The target was a DUF6771 family protein from Sphingomonadales, or possibly one domain of it: MQTHPDKGAMNNDFQATITATIARAPEWIRQELLSKEKATRARAEEALAAMIAVALQQTDGDMLGR

The starting binder was an antibody Fv, numbered here sequentially along each chain: VH: EVQLVQSGRGLVRPGGSLRLSCAASGFTFSDSDMSWVRQGPGMGLEWVSTIWGDLGLRYYVDSVKGRFTISRDNSKDTLFLHMTSLRAEDTAVYYCAKSNDEDNSDDAFASWGQGTLVTVSS VL: DIVMTQSPSTLSASVGDRVTITCRASQSVSKWLAWYQQKPGKAPKLLMYKVSTLQTGVPSRFSGSGSGTEFTLTISSLQTDDFATYYCQKAFVFLITFGPGTKVEIK

Folding the sequences together gives this model.
């Protein structure tokens, strides 16, 4: 199978990191994002945002030079 | 079958540094989230840090942020905790623990090492 | 932060008794709750996770129930091997927190 190179290589690295992080979101976050209760939903939104922030700060590799 | 065998130094002065290690066998280490949990003398259990199996994301309890670093060497199936700026309140038995393979690090700790006593004392 | 509490702190019981230990959370933890057994000088042992799923090798006399903020661990007929301290755990990836423990002693 043949795939095309992605034209946005830097954007793909950044987006790939975020996508992989979201794919690892714990089930409690996934369930609470769907909550109709504002406080429960906000907790999940903040937790997911924190996961993404940690991933961007910690992910090995030069986000700019890969 | 799963085994977590701990080593590391046990006695340190305040302000000192110590590196704990935990050698894993009997499972695919690189796929597993790994954690450190400690227990002070006569105290309950306190989660310290977790490192994910993929991505290697690292999380810490607030009291150790900036002082402790969790790391892993997947080529040697070994988990580490590098501790610096140690304080008396860091005195505890430190356990390495393996998360359940089901779902992320929000699962329970299915396997535990034997524990390493760390004493921070003048 | 989500505070976990357990009751009772200490429980005296005889072999054969039905024992119930309660864990409470200050906010809902949904079903992300685990139970551990620990004997002096030993590492904790996982008994169950996701409230009621028994870990492999754990006897069927152990059971769990609850949801949200209140959870129970039940030992249907206490055995001599069951005298230990029991901890509940909230298994949130950023906010892993253990309860303070419940010691089950021989009467």
């Amino acid at each position: 199978m043949q795939t095309h190179p992605d034209k946005g290589a830097m954007n793909n690295d950044f987006q790939a990191t975020i996508t992989a992080t979201i794919a690892r979101a714990p089930e409690w976050i996934r369930q609470e994002l769907l909550s109709k209760e504002k406080a429960t939903r906000a907790r999940a939104e903040e937790a997911l945002a924190a996961m993404i922030a940690v991933a961007l700060q910690q992910t090995d590799g030069d986000m700019l030079g890969r | 079958e799963v085994q977590l065998v701990q080593s590391g130094r046990g006695l340190v002065r305040p302000g000192g540094s110590l590196r704990l290690s935990c050698a894993a066998s009997g499972f695919t280490f690189s796929d597993s989230d790994m954690s450190w949990v400690r227990q002070g003398p006569g105290m309950g259990l306190e989660w310290v840090s977790t490192i994910w199996g993929d991505l290697g994301l690292r999380y810490y309890v607030d009291s150790v942020k900036g002082r402790f670093t969790i790391s892993r060497d997947n080529s040697k199936d070994t988990l580490f905790l590098h501790m610096t700026s140690l304080r008396a309140e860091d005195t505890a038995v430190y356990y390495c623990a393996k998360s359940n393979d089901e779902d992320n690090s929000d699962d329970a700790f299915a396997s535990w090492g034997q524990g390493t006593l760390v004493t921070v004392s003048s | 932060d989500i505070v976990m509490t357990q009751s009772p702190s200490t429980l005296s019981a005889s072999v054969g008794d039905r024992v119930t230990i309660t864990c409470r959370a200050s906010q809902s933890v949904s079903k992300w709750l685990a139970w551990y057994q620990q004997k002096p000088g030993k590492a904790p042992k996982l008994l169950m996770y996701k409230v009621s799923t028994l870990q492999t090798g754990v006897p069927s006399r152990f059971s769990g129930s609850g949801s949200g903020t209140e959870f129970t661990l039940t030992i249907s007929s206490l055995q001599t091997d069951d005298f230990a301290t029991y901890y509940c755990q909230k298994a949130f990836v950023f906010l892993i927190t253990f309860g303070p423990g419940t010691k089950v002693e021989i009467k």

The site was mostly helical, with a loop at target Ala25 and Pro26. Heavy-chain Asp33 and Asp54 formed salt bridges with target Arg24, while other heavy-chain residues covered Ala20, Met51, Val54, Ala55 and Gln58. The light chain met target Pro26, Glu27, Trp28, Arg43 and Met51. All structures and binding changes described here were computed by a predictive model, not measured.

The first step combined heavy-chain Gly53Gln + light-chain Trp32Tyr. The glycine had grazed target Arg24, and the tryptophan had rested against Glu27 and Trp28. Predicted affinity was essentially unchanged, so the starting design remained the incumbent, the best design so far. The variant could not be positioned reliably, leaving its contacts unknown.

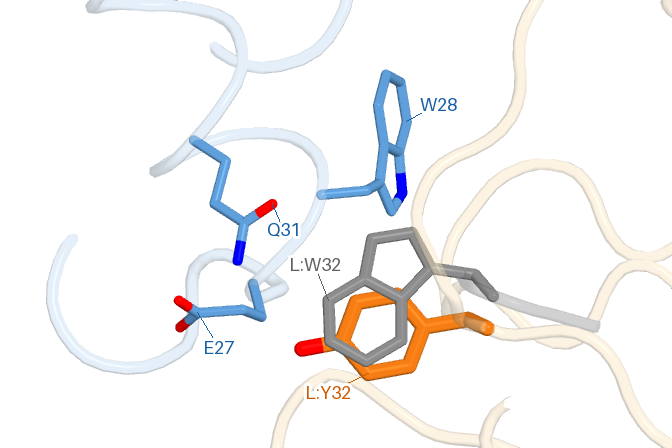
Light-chain Trp32Tyr is overlaid on the earlier pose near target Glu27, Trp28 and Gln31, with the old side chain gray, the new one orange and target residues blue. Here and below, any dashes link polar atoms that lie close in one sampled model; the description keeps to bonds found in a majority of the models.

Heavy-chain Tyr59Val + Asn104Ser replaced a tyrosine lying against target Val54 and an asparagine with no steady partner. The pair was predicted to destabilize the complex. Its binding geometry was uncertain, but valine may have been too short to cover the surface the ring had reached.

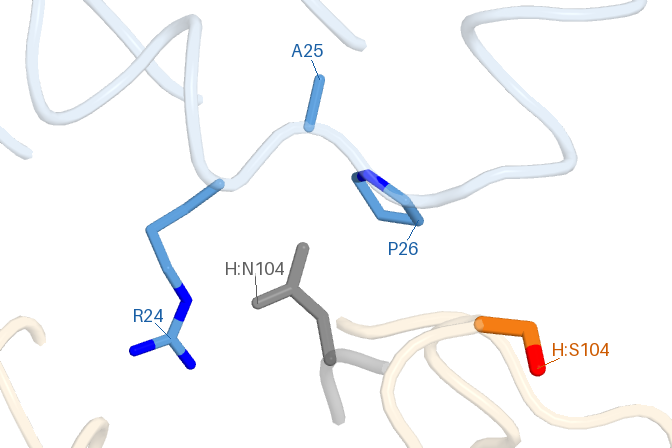
Heavy-chain Asn104Ser is overlaid on the earlier pose near target Arg24, Ala25 and Pro26.

Next came heavy-chain Ser32Tyr + light-chain Val29Ile + Phe92Tyr. Of the old residues, only Phe92 had a steady partner, target Trp28. Predicted affinity held level, and the incumbent stayed. Tyr92 kept that contact, Ile29 merely brushed target Arg43, and Tyr32 found no lasting partner, so the interface had changed little.

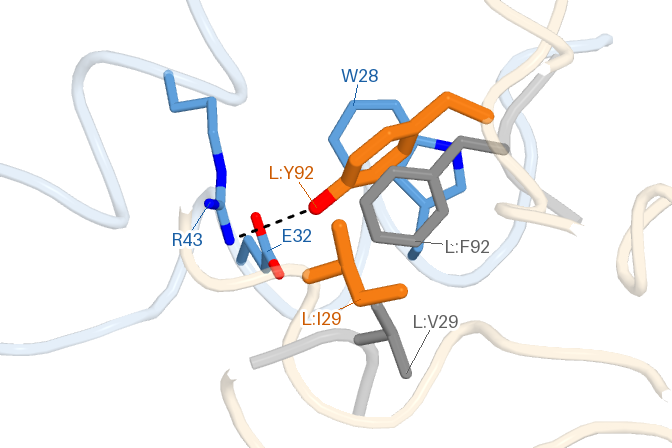
Light-chain Phe92Tyr and Val29Ile are shown with target Trp28, Glu32 and Arg43.

Heavy-chain Leu57Thr + light-chain Phe94Leu altered residues touching target Ala55 and Met51, respectively. This pair was predicted to stabilize the complex and became the incumbent. Thr57 met both Val54 and Ala55, Leu94 retained Met51, and light-chain Phe92 now reached target Arg43. Smaller side chains may have let the antibody settle more closely against the helix, though neither mutation was tested alone.

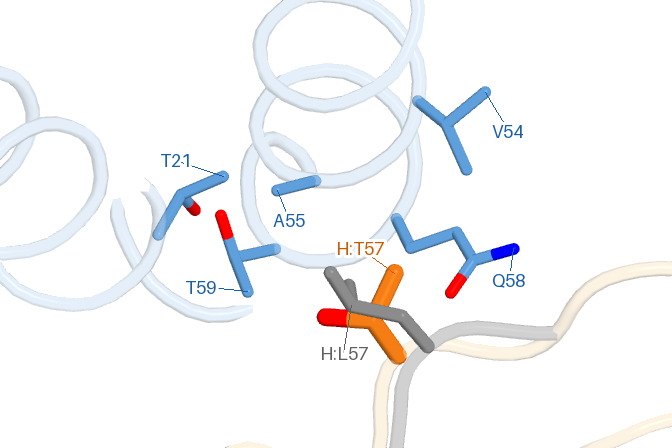
Heavy-chain Leu57Thr is shown with target Thr21, Val54, Ala55, Gln58 and Thr59.

Heavy-chain Thr57Leu + light-chain Val93Leu then changed the threonine over target Val54 and Ala55 and a valine against Pro26. Predicted affinity fell. No dependable structure emerged, so a preference for threonine at heavy-chain 57 was plausible but unproven.

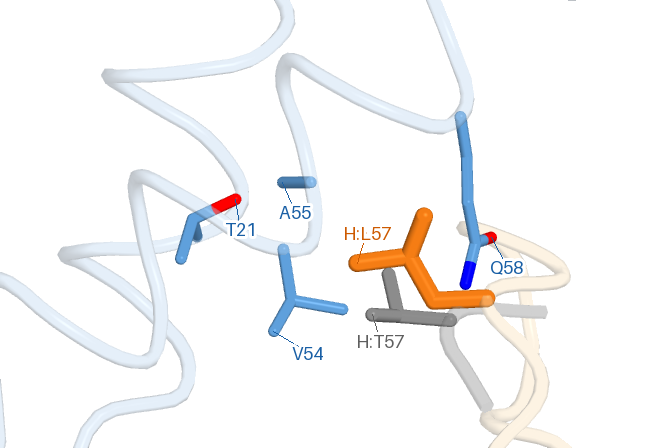
Heavy-chain Thr57Leu is shown with target Thr21, Val54, Ala55 and Gln58.

In heavy-chain Gly53Asp + Tyr59Phe, the old residues had lain at the edge of target Arg24 and against Val54. The variant was expected to be a weaker binder. Yet Asp53 formed a salt bridge with Arg24, and Phe59 touched both Met51 and Val54. These contacts did not explain the loss, although crowding another carboxylate beside heavy-chain Asp33 and Asp54 could have carried a cost.

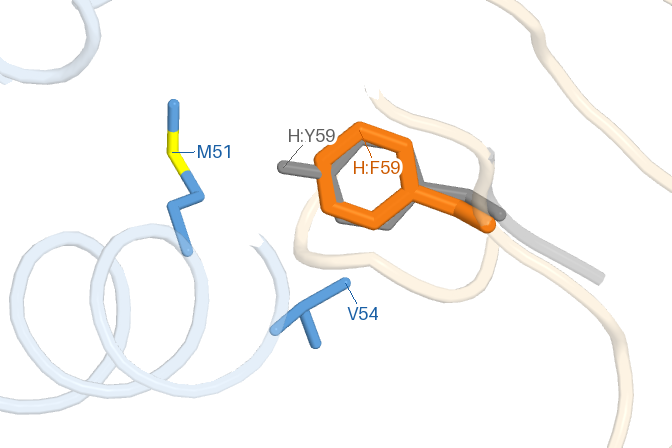
Heavy-chain Tyr59Phe is shown with target Met51 and Val54.

The next step was heavy-chain Arg58Ser + Asn104Asp + light-chain Trp32His. Arg58 had lain along target Gln58 and made a backbone hydrogen bond to it, Asn104 had skirted Arg24 through Glu27, and Trp32 had covered Glu27, Trp28 and Gln31. Predicted affinity fell sharply. The variant's placement was unresolved, but shrinking large contact residues and adding negative charge near Glu27 were both possible causes.

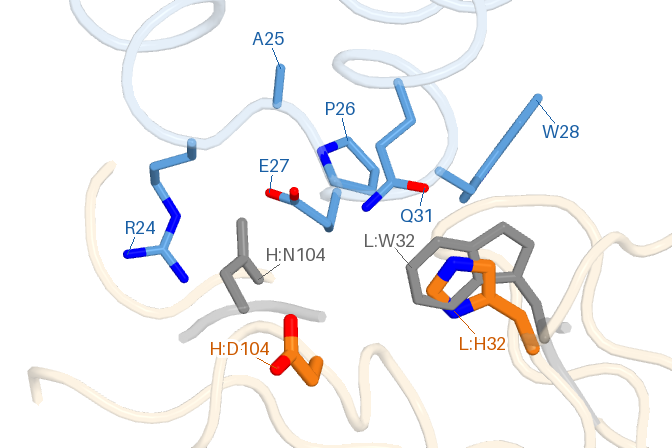
Heavy-chain Asn104Asp and light-chain Trp32His are overlaid on the earlier pose beside target Arg24 through Trp28 and Gln31.

Heavy-chain Leu55Phe + light-chain Phe92Tyr changed a leucine against target Ala20 and a ring against Trp28 and Arg43. Together they were expected to reduce affinity. Phe55 extended to Ala16, but Tyr92 kept only Trp28, and heavy-chain Thr57 and Arg58 lost their packing against target Val54 and Gln58. Since Tyr92 had appeared earlier in a neutral variant, the bulkier Phe55 may have displaced its loop.

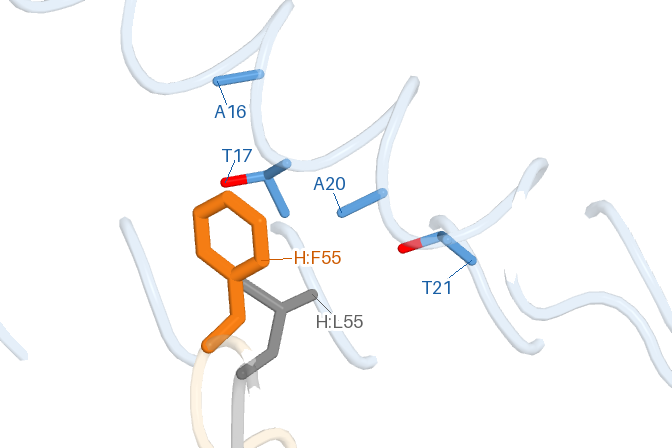
Heavy-chain Leu55Phe is shown with target Ala16, Thr17, Ala20 and Thr21.

Light-chain Phe92Met + Leu95Pro replaced two neighbors of target Trp28, the first of which also touched Arg43. Predicted affinity rose sharply, and the variant became the incumbent. Met92 stayed against Trp28, Pro95 had no steady contact, and light-chain Val93 eased away from Pro26. Elsewhere, light-chain Trp32 gained a hydrogen bond to target Glu32, while heavy-chain Asp54 and Leu55 packed against Arg24 and Thr17. A flexible methionine and a reshaped loop may together have improved the seating of both chains.

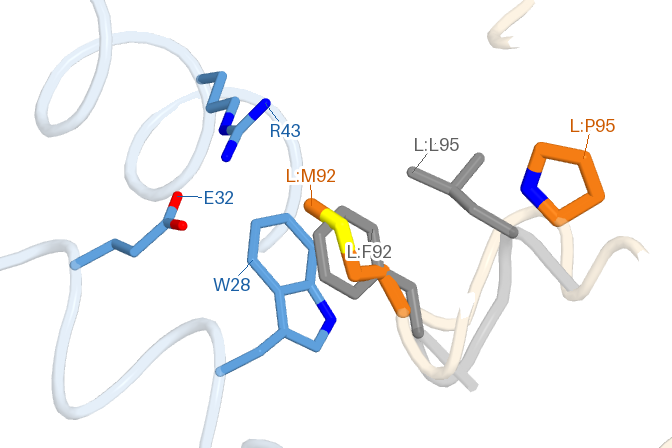
Light-chain Phe92Met and Leu95Pro are shown with target Trp28, Glu32 and Arg43.

Heavy-chain Thr57Ile + Ser99His + light-chain Met92Phe followed. Thr57 had touched target Val54 and Ala55, Ser99 nothing consistently, and Met92 Trp28. The combination was predicted to destabilize the complex severely. Ile57 traded Val54 for Gln58, His99 remained unengaged, and Phe92 touched Trp28 and Arg43. Light-chain Ser30 and Val93 gained contacts with Glu32 and Trp28, but Leu94 lost Met51. The added bulk may have loosened the hold on the hydrophobic patch around Met51 and Val54.

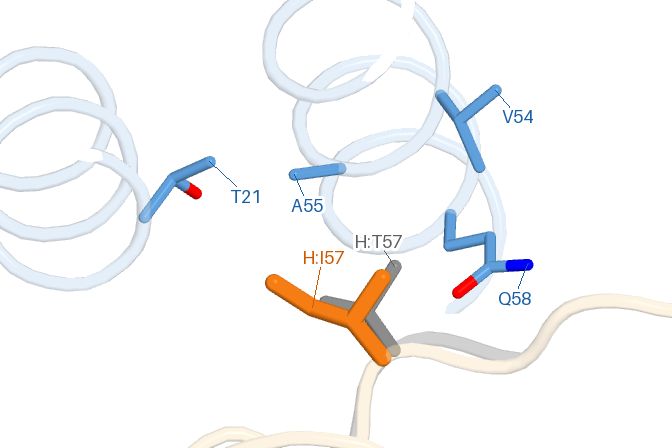
Heavy-chain Thr57Ile is shown with target Thr21, Val54, Ala55 and Gln58.

Heavy-chain Ser32Glu + light-chain Ser30Gly changed two peripheral serines, the first near target Arg24 and the second near Glu32 and Arg43. No appreciable change in affinity was predicted, and the incumbent stood. The new glutamate only skimmed Arg24, and the glycine Arg43. Placing opposite charges near each other had not been enough to form a salt bridge.

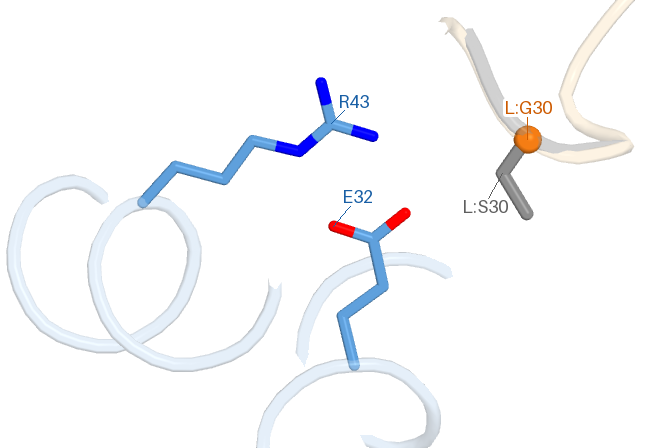
Light-chain Ser30Gly is shown with target Glu32 and Arg43.

With heavy-chain Ser105Asp + light-chain Val29Gln, the residues replaced had rested on target Pro26 and brushed Arg43. A far weaker binder was expected. The model gave no trustworthy arrangement, but a carboxylate would plausibly suit the nonpolar proline ring poorly, especially with Glu27 adjacent.

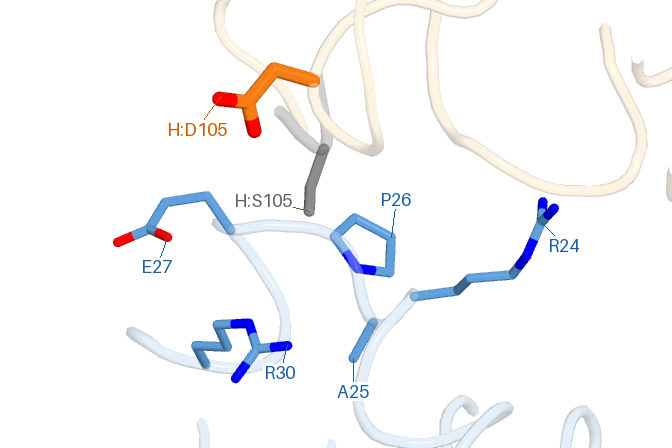
Heavy-chain Ser105Asp is shown with target Arg24 through Glu27 and Arg30.

Light-chain Ser30Asn + Val93Leu + Pro95Asp came next. Ser30 had been marginally close to target Glu32 and Arg43, Val93 to Pro26, Trp28 and Met51, and Pro95 had no regular partner. The set was expected to enhance affinity and became the incumbent. Asn30 hydrogen-bonded to Glu32, while Leu93 reached Met51 and made a backbone hydrogen bond to Trp28. Asp95 made no steady contact. Heavy-chain Asp107 gained Pro26 as Leu55 lost Thr17. The longer side chains at light-chain 30 and 93 probably turned near misses into useful interactions, although Leu93 had also appeared in an unfavorable pair.

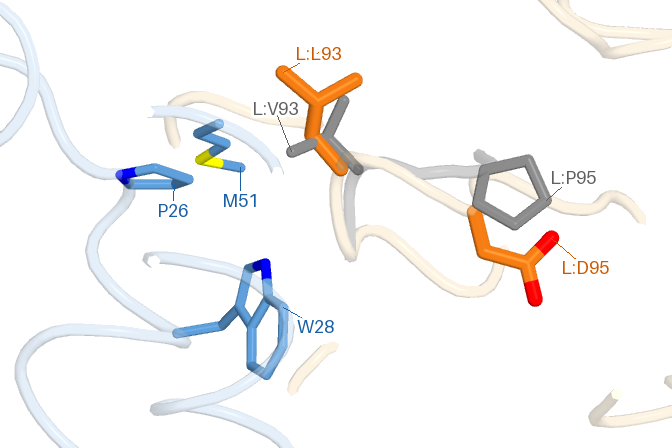
Light-chain Val93Leu and Pro95Asp are shown with target Pro26, Trp28 and Met51.

Light-chain Ser28Trp + Asn30Arg altered a serine with a backbone hydrogen bond to target Arg43 and the asparagine bonded to Glu32. Predicted affinity dropped steeply. The new tryptophan preserved the backbone bond, but Arg30 missed Glu32 and only grazed Gln31. Heavy-chain Asp31 and Gly53 lost backbone bonds to target Arg24, and Asp107 left Pro26, suggesting that bulk at this edge had shifted the whole antibody.

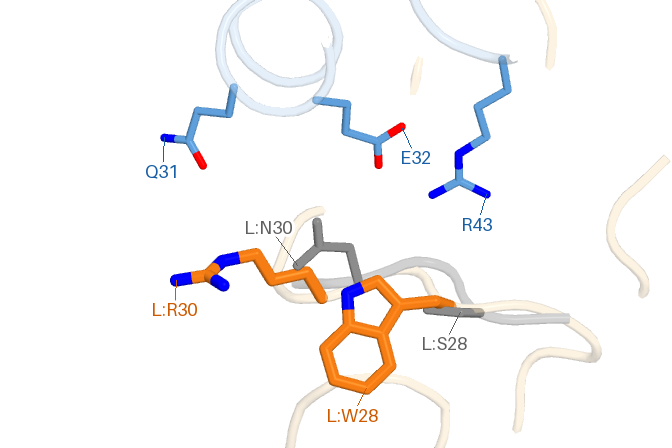
Light-chain Asn30Arg and Ser28Trp are shown with target Gln31, Glu32 and Arg43.

Heavy-chain Trp52Leu + light-chain Val29Ile replaced a ring spanning target Thr21, Arg24 and Met51 and a valine just within reach of Arg43. Predicted affinity stayed about the same, so the incumbent was retained. Leu52 kept only Arg24, Ile29 remained peripheral, and light-chain Leu93 lost Met51. Neighbors may have compensated: heavy-chain Leu55 reached Thr17, Tyr59 hydrogen-bonded to the Met51 backbone, and light-chain Leu94 met Ala47.

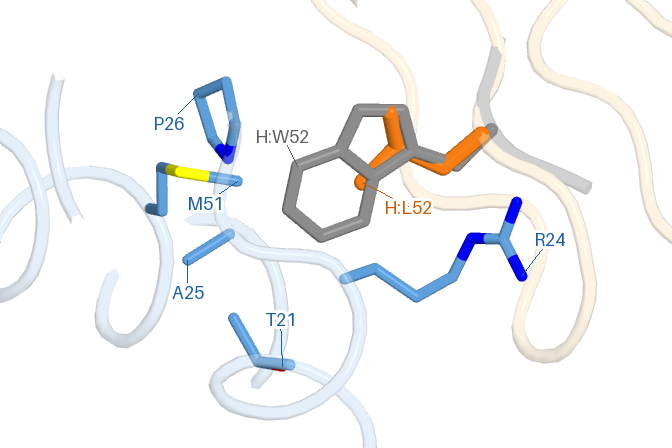
Heavy-chain Trp52Leu is shown with target Thr21, Arg24, Ala25, Pro26 and Met51.

Heavy-chain Asp31Tyr + Asp107Leu removed one aspartate whose backbone bonded to target Arg24 and another lying against Pro26. The pair was predicted to destabilize the complex. Tyr31 kept the backbone bond, but Leu107 found no steady partner. Although heavy-chain Leu55 gained Thr17, Gly53 and Asp54 lost their bonds to Arg24, and light-chain Leu93 lost Met51. Disruption of the network around the arginine was a likely cause.

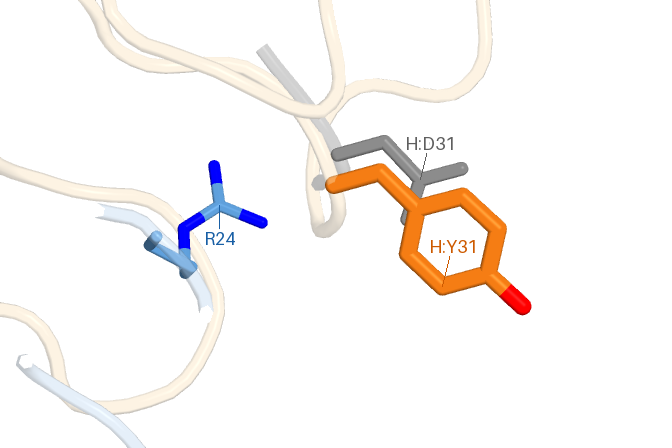
Heavy-chain Asp31Tyr is shown with target Arg24.

Heavy-chain Arg58Gly + Tyr59His changed an arginine that engaged target Gln58 and now formed a salt bridge with Asp62, together with a tyrosine covering Met51 and Val54. The mutations were expected to reduce affinity greatly. Gly58 retained only the backbone bond to Gln58, and His59 only Val54. Heavy-chain Asn104 gained contacts with Arg24, but Gly53 lost its bond there, Asp107 left Pro26, and light-chain Leu93 left Met51. Losing charge pairing and hydrophobic cover together probably accounted for the decline.

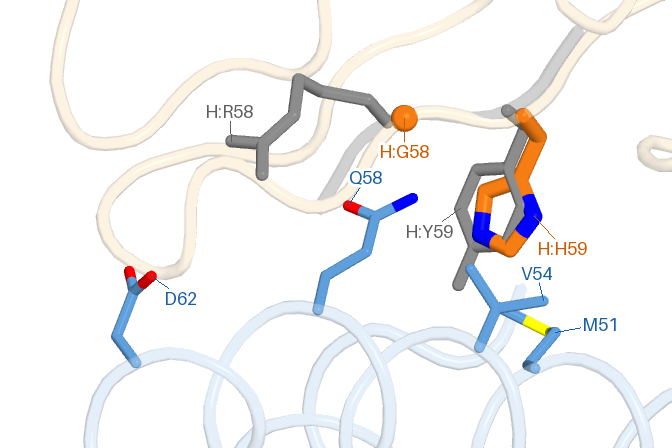
Heavy-chain Arg58Gly and Tyr59His are shown with target Met51, Val54, Gln58 and Asp62.

The best design overall carried heavy-chain Leu57Thr and light-chain Ser30Asn + Phe92Met + Val93Leu + Phe94Leu + Leu95Asp. Its interface was modelled with confidence, and it was expected to be a far stronger binder than the start.

Its sequence was: VH: EVQLVQSGRGLVRPGGSLRLSCAASGFTFSDSDMSWVRQGPGMGLEWVSTIWGDLGTRYYVDSVKGRFTISRDNSKDTLFLHMTSLRAEDTAVYYCAKSNDEDNSDDAFASWGQGTLVTVSS VL: DIVMTQSPSTLSASVGDRVTITCRASQSVNKWLAWYQQKPGKAPKLLMYKVSTLQTGVPSRFSGSGSGTEFTLTISSLQTDDFATYYCQKAMLLDITFGPGTKVEIK

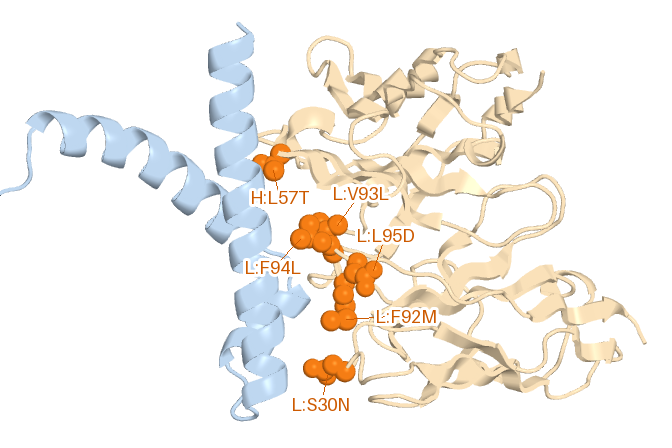
The whole final complex is shown with the target pale blue, the binder pale orange and the side chains that differ from the start as orange spheres.

The predictions favored a binder that held target Arg24 with carboxylates at heavy-chain 33 and 54 and backbone hydrogen bonds from 31 and 53. The patch around target Met51, Val54 and Ala55 suited leucines at light-chain 93 and 94, with a compact threonine at heavy-chain 57 and tyrosine at 59, while heavy-chain Arg58 engaged Gln58 and Asp62. Around target Trp28 and Glu32, the favored light-chain combination was methionine at 92, tryptophan at 32 and a modest hydrogen-bond donor at 30. Heavy-chain 32 and 52 appeared more tolerant.

The predictions argued against extra bulk at heavy-chain 55 and 57 or light-chain 28 and 30, against shortening heavy-chain 58 and 59, and against further acids at heavy-chain 53, 104 and 105. Because every step combined mutations, these preferences were inferences from groups of changes.